A binder for bacterial thioredoxin must recognize a surface where nonpolar side chains lie among charged groups and loop backbone. Covering the nonpolar parts releases water, but any polar group buried along with them needs a new hydrogen-bonding partner. Here a nanobody is fitted to this mixed surface one change at a time.

Target sequence: MEHLTLDTFKTKVFDFENSKEWKFEGDKPCIIDFYADWCGPCKMVAPILEELSKEYDGKVDIYKIDTEKEQELAGVFGIRSIPSILFVPMNAQPQMAAGALPKNAFEQAIKEVLSVEK

Starting nanobody sequence: QVQLQESGGGLVQAGGSLRLSCAASGSISSFISATWYRQAPGKQREWVATMIVETFIMYASSVEGRFTLSRDNAKNTVYLQMNSLKPEDTAVYYCNLYRKRRSYWGQGTQVTVSS

All structures and outcomes here come from computation, with no affinity measured. Residues are numbered sequentially along each chain, rather than by an antibody convention. Each candidate is compared with the parent sequence, meaning the best design so far. At the outset this is the starting nanobody, which cannot be placed reliably on the target.

## Candidate 1: S33I

The change S33I, in the binder's CDR1, is predicted to impair binding. It exchanges a small hydroxyl-bearing side chain for a branched hydrocarbon, giving up the ability to form side-chain hydrogen bonds. Neither version has a dependable position on the target, so no particular contact can be blamed.

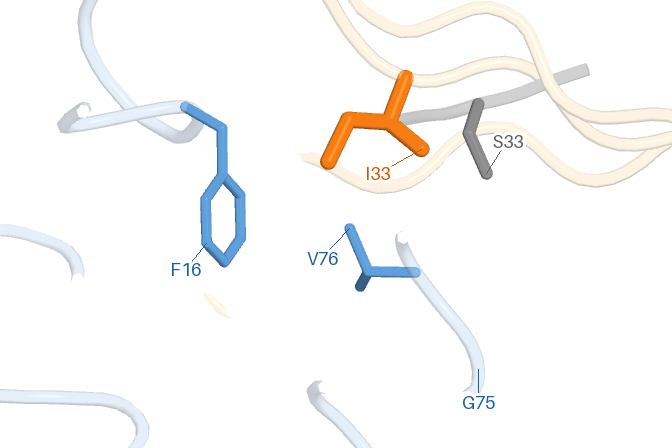
S33I near target F16, G75 and V76, with the old side chain in gray, the new one in orange and target residues in blue. Each close-up shows one of several predicted models, with close polar atoms joined by dashes; the text goes by what most predictions agree on, which may be fewer bonds.

## Candidate 2: F56Y

With F56Y in CDR2, the nanobody ranks worse. Tyrosine keeps the aromatic ring and adds a hydroxyl, which is costly to bury without a partner. The binding geometry remains too uncertain to say whether that happens here.

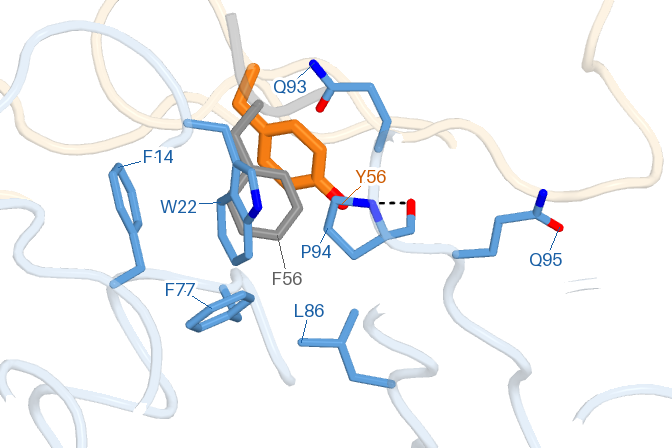
F56Y with target F14, W22, F77 and P94.

## Candidate 3: I52T

Also in CDR2, I52T is computed to be unfavorable. Threonine branches close to the backbone, as isoleucine does, but is shorter and more polar. No reliable complex emerges to show which difference matters.

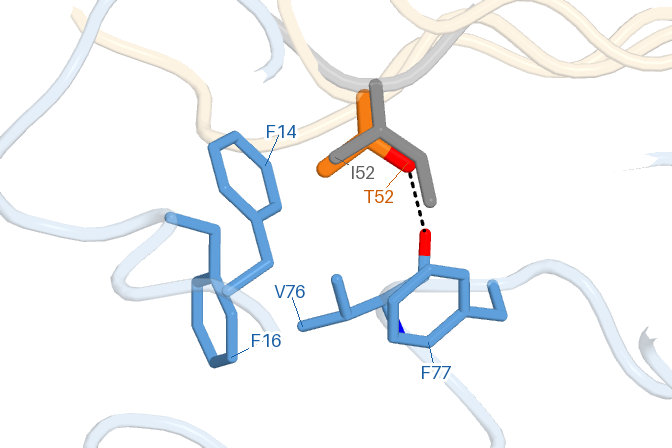
I52T with target F14, F16, V76 and F77.

## Candidate 4: K100N

K100N is expected to hurt. It replaces a long, positively charged CDR3 side chain with a short neutral amide. With the nanobody's placement unresolved, the result cannot be traced to a lost charge pair.

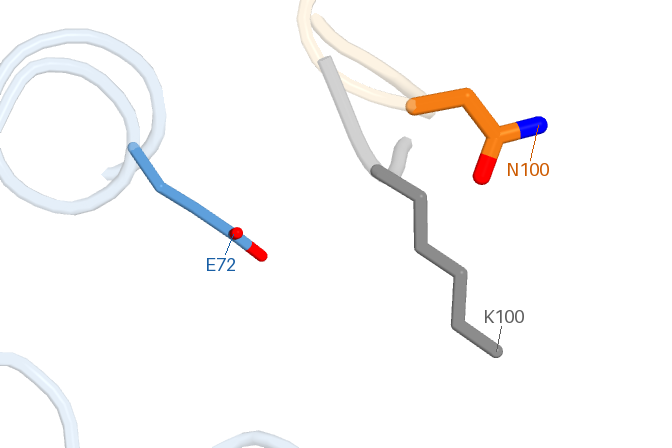
K100N with target E72.

## Candidate 5: Y59H

Y59H leaves the ranking essentially unchanged. This CDR2 position receives a smaller, more polar ring, and the model still finds no convincing way to dock the nanobody. The parent sequence keeps its tyrosine.

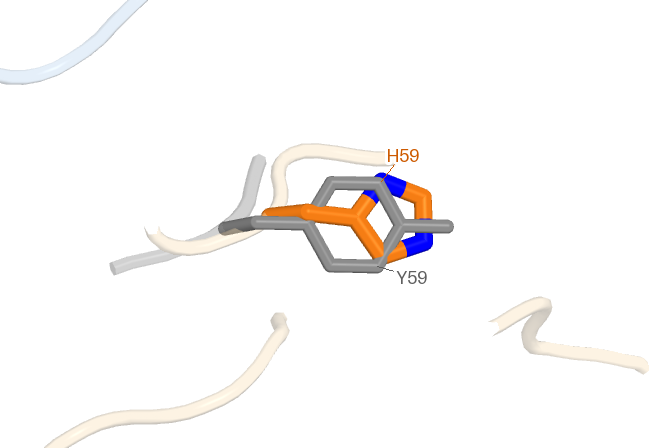
Y59H, with no target residue near enough to be drawn.

## Candidate 6: Y98D

In the binder's CDR3, Y98D is predicted to impair binding. A broad aromatic side chain gives way to a short carboxylate that strongly prefers water. Size and charge change together, and there are no trustworthy contacts to separate their effects.

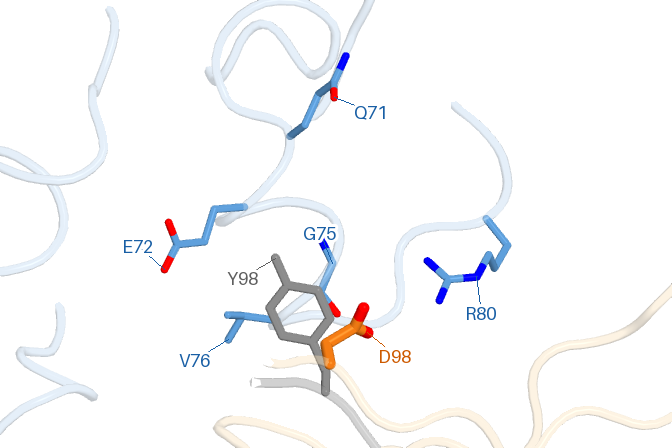
Y98D with target Q71, E72, G75, V76 and R80.

## Candidate 7: M58Q

The CDR2 change M58Q ranks worse. Glutamine has about the reach of methionine but ends in a polar amide. A preference for nonpolar character is plausible, though neither sequence docks clearly enough to show it.

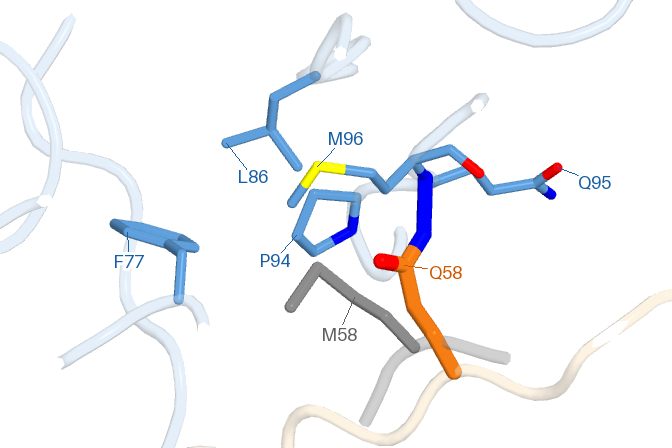
M58Q with target F77, L86, P94 and M96.

## Candidate 8: Y98G

Y98G is computed to be unfavorable. Glycine removes the side chain altogether and gives the CDR3 backbone more freedom. Either could matter, and the interface remains undefined.

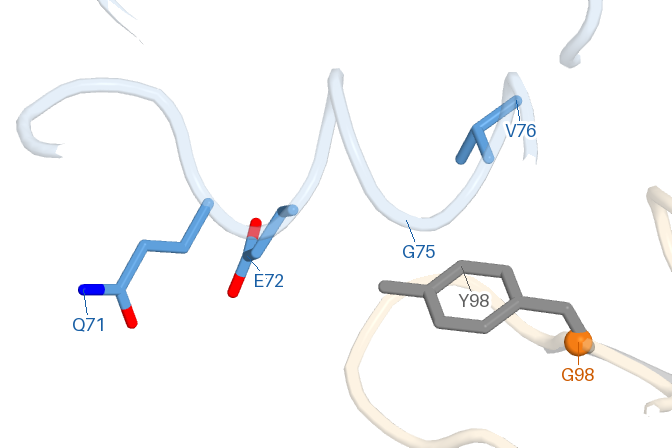
Y98G with target Q71, E72, G75 and V76.

## Candidate 9: Y98A

Y98A is expected to hurt, again without a reliable complex. Alanine brings neither aspartate's charge nor glycine's flexibility, so the simplest inference from all three replacements is that the tyrosine itself supplies something useful.

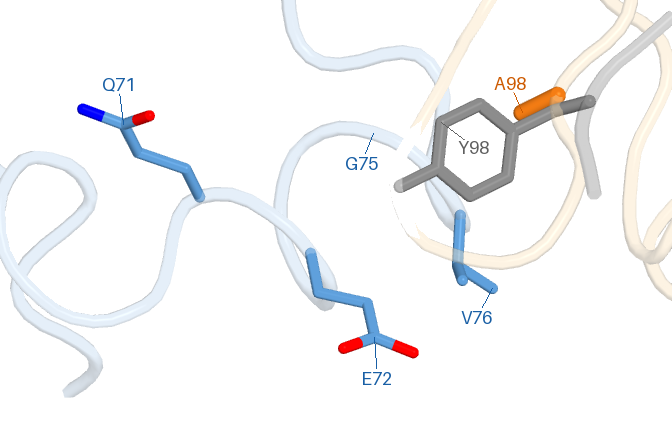
Y98A with target Q71, E72, G75 and V76.

## Candidate 10: I52W

With I52W, the candidate ranks worse. Tryptophan offers more surface to bury, but its rigid double ring needs much more room. Uncertain placement leaves the cause open, and the starting nanobody remains the parent sequence.

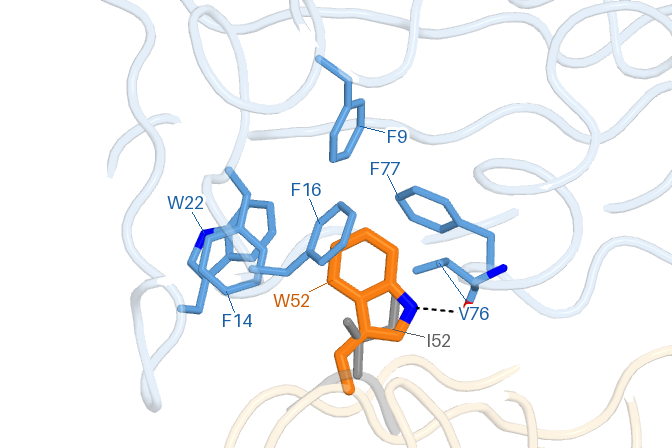
I52W with target F9, F14, F16, W22, V76 and F77.

## Candidate 11: V53R

V53R, in CDR2, is predicted to improve binding greatly, and it is carried forward. The nanobody now takes up a well-defined position. Its R53 hydrogen-bonds to the backbone of target F16 and S19 and rests against F16 and K20, all in one loop.

Arginine suits such a loop because its long stem can lie along neighboring side chains while its tip donates hydrogen bonds to backbone carbonyls. Valine has neither the reach nor the donors. These interactions probably anchor the complex, although no salt bridge to R53 is seen.

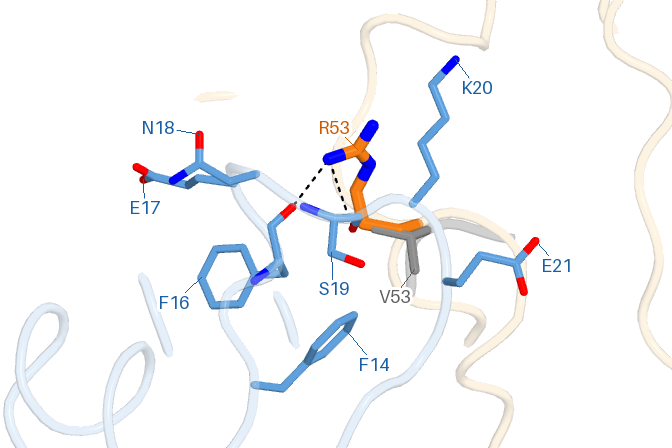
V53R with target F16, E17, S19, K20 and neighboring residues.

## Candidate 12: Y98S

Made on the new parent sequence, Y98S is computed to be strongly unfavorable. Binder Y98 hydrogen-bonds to target E72 and lies across E72, G75 and V76 on a helix. Serine keeps no lasting contact with the target, and the hydrogen bond from the backbone of binder R101 to E72 also disappears.

A hydroxyl alone is evidently not enough. The tyrosine ring appears to cover the helix, where G75 leaves room for a close approach, while holding the hydroxyl within reach of E72. Aspartate, glycine and alanine lack this combination too.

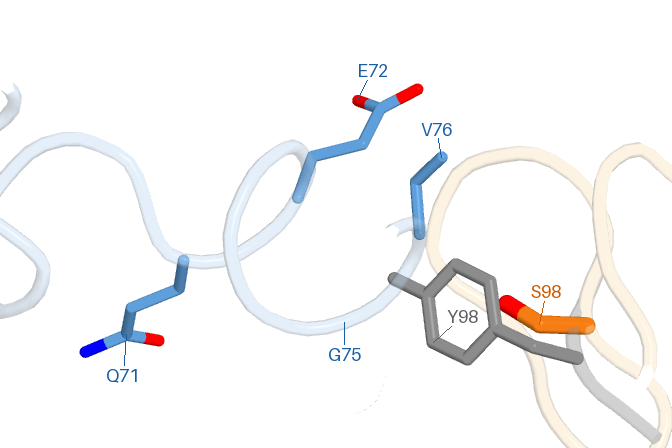
Y98S with target Q71, E72, G75 and V76.

## Candidate 13: F56Y

F56Y, now in the presence of R53, ranks far worse. Binder F56 nestles among target F14, W22, F77 and P94. Tyrosine retains W22 and P94 but loses F14 and F77, and binder T50 also loses its packing against F77.

The added hydroxyl finds no hydrogen-bonding partner on the target. A reasonable inference is that the longer, polar-tipped ring cannot settle into this nonpolar cluster and disturbs its neighbors.

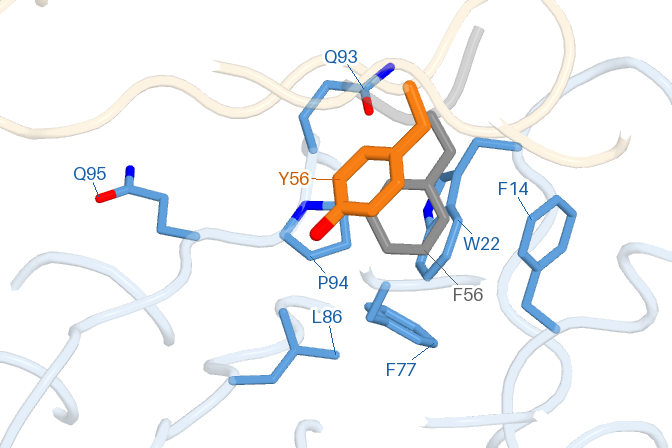
F56Y with target F14, W22, F77, P94 and nearby residues.

## Candidate 14: I52W

Alongside R53, I52W is predicted to impair binding severely. In the parent sequence, binder I52 fits against target F16, V76 and F77, where the loop meets the helix. With tryptophan, the model can no longer place the nanobody reliably. Both residues are hydrophobic, so excess bulk is the likely difficulty.

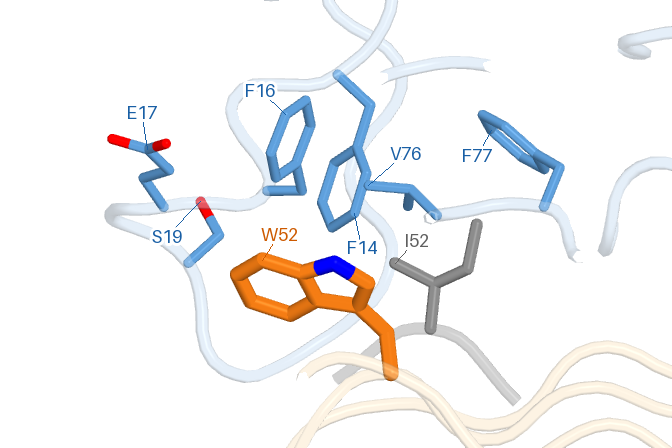
I52W with target F14, F16, V76, F77 and nearby residues.

## Candidate 15: I52V

I52V is expected to help, and it joins R53 in the parent sequence. Although one carbon smaller, valine keeps the contacts with target F16, V76 and F77 and adds F14. Binder R53 gains a hydrogen bond to the backbone of target E17. In exchange, binder T50 loses its hydrogen bond to the F77 backbone, and binder M58 no longer touches F77.

A smaller residue reaching an additional partner suggests that CDR2 settles differently, perhaps closer to the target loop. That reading also fits the poor result with tryptophan.

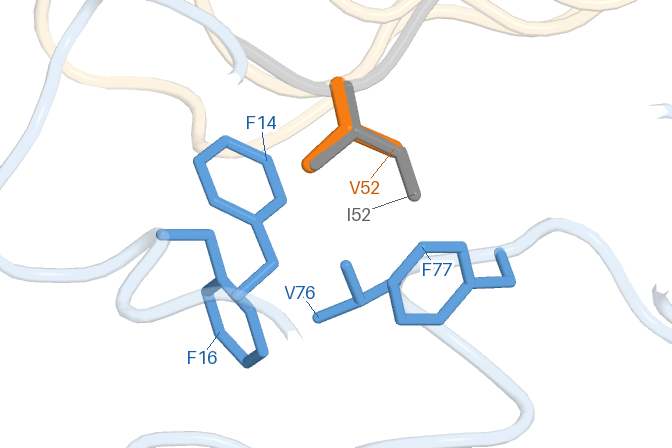
I52V with target F14, F16, V76 and F77.

## Candidate 16: F56P

The candidate carrying F56P ranks far worse. Proline gives up phenylalanine's contacts with target F14, W22, F77 and P94 and only grazes Q93. Binder T55 and I57 pick up contacts with W22, and I57 with P94, but both lose their backbone hydrogen bonds to Q93. Binder R53 also loses contact with target S19.

Proline restricts backbone angles and has no amide hydrogen. The losses on either side suggest that it reshapes CDR2, at a cost the new packing does not repay.

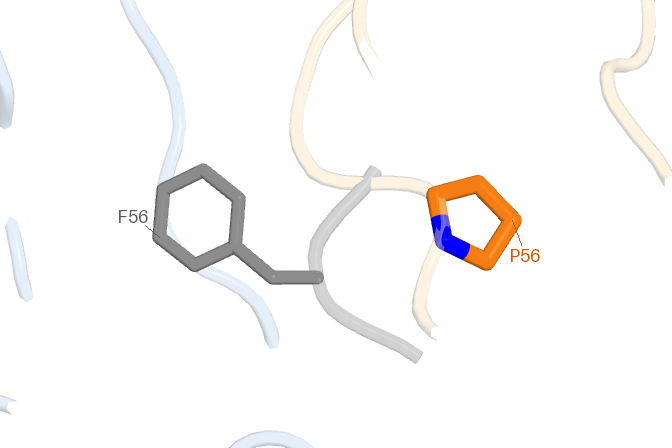
F56P, with the old binder laid onto the new pose and no target residue near enough to be drawn.

## Candidate 17: V52T

V52T is computed to be highly unfavorable. Binder V52 sits against target F14, F16, V76 and F77, whereas the threonine version has no dependable binding geometry.

The two side chains have nearly the same shape, with a hydroxyl taking the place of a methyl. The likely penalty is therefore that of removing a polar group from water and surrounding it with hydrocarbon. Taken with the other variants, this suggests that position 52 must be both compact and nonpolar.

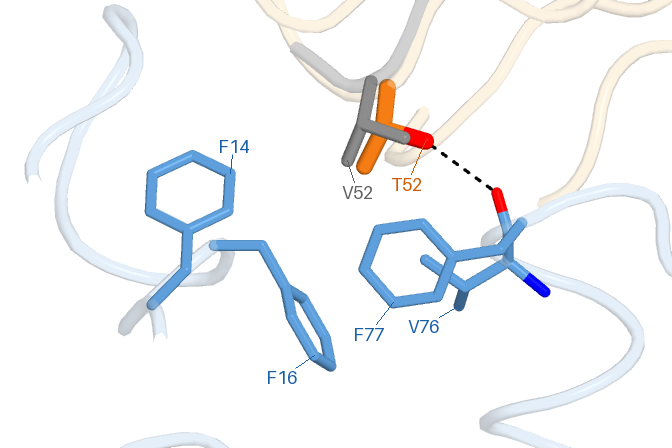
V52T with target F14, F16, V76 and F77.

## Candidate 18: F56T

F56T is predicted to improve binding and is retained. Threonine keeps the contacts with target W22 and P94 while giving up F14 and F77, and binder V52 also loses F14. Meanwhile, binder T55 gains a backbone-to-backbone hydrogen bond with target K20, and binder M58 returns to F77.

Tyrosine touched the same target residues as threonine and ranked far worse, albeit with I52 still present, so the contacts of position 56 alone do not explain the outcome. Threonine may let its neighbors fit better because it has neither tyrosine's bulk nor proline's backbone constraint.

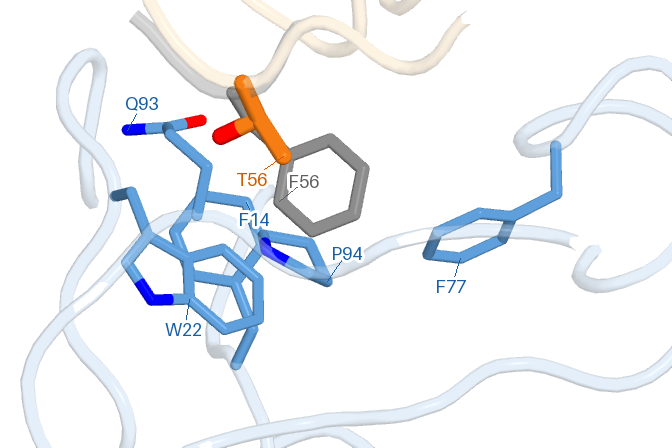
F56T with target F14, W22, F77, Q93 and P94.

## What this target wants from a binder

The best design overall combines V53R, I52V and F56T. It ranks far above the starting nanobody, and its interface is predicted with confidence.

Final nanobody sequence: QVQLQESGGGLVQAGGSLRLSCAASGSISSFISATWYRQAPGKQREWVATMVRETTIMYASSVEGRFTLSRDNAKNTVYLQMNSLKPEDTAVYYCNLYRKRRSYWGQGTQVTVSS

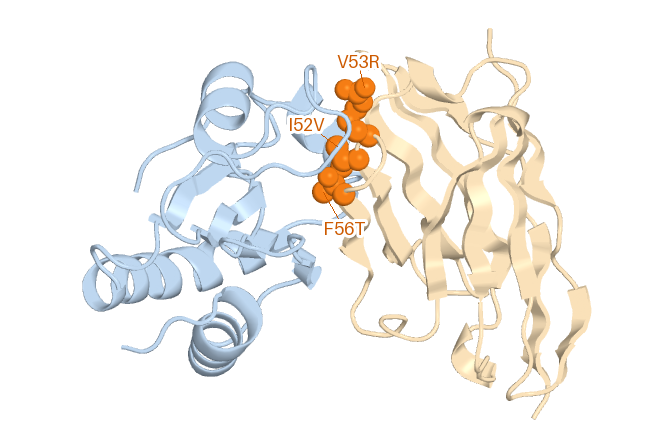
The final complex, with the target in pale blue, the binder in pale orange and the side chains changed from the start as orange spheres.

The predictions favor an interface built around CDR2. Arginine at binder position 53 supplies the reach and donors to engage the backbone of target F16 and E17. Binder E54 and T55 extend that hold through backbone hydrogen bonds with K20, and the I57 backbone bonds to Q93. Position 52 does best with a compact hydrocarbon against target V76 and F77, valine being preferred to isoleucine. At position 56, threonine is favored beside target W22 and P94, with phenylalanine ranking below it.

The predictions also favor keeping tyrosine at binder position 98, where it covers the target helix and hydrogen-bonds to E72. Binder M58 offers a flexible nonpolar side chain to target F77, P94 and M96, and binder S33 a small hydrogen-bond donor to the V76 backbone. Those roles fit the early results with M58Q and S33I, though neither change was tested in a well-defined complex. Framework residues contribute too: binder W47 meets target M96, while Y37 and W105 lie against target R80. The like charge of binder R45 near R80 is an untested possible liability.

The modelled results argue against bulk or polarity at binder position 52, tyrosine or proline at 56, and small replacements for Y98. Overall, they favor nonpolar side chains sized to the available space, bordered by hydrogen bonds to the target's backbone.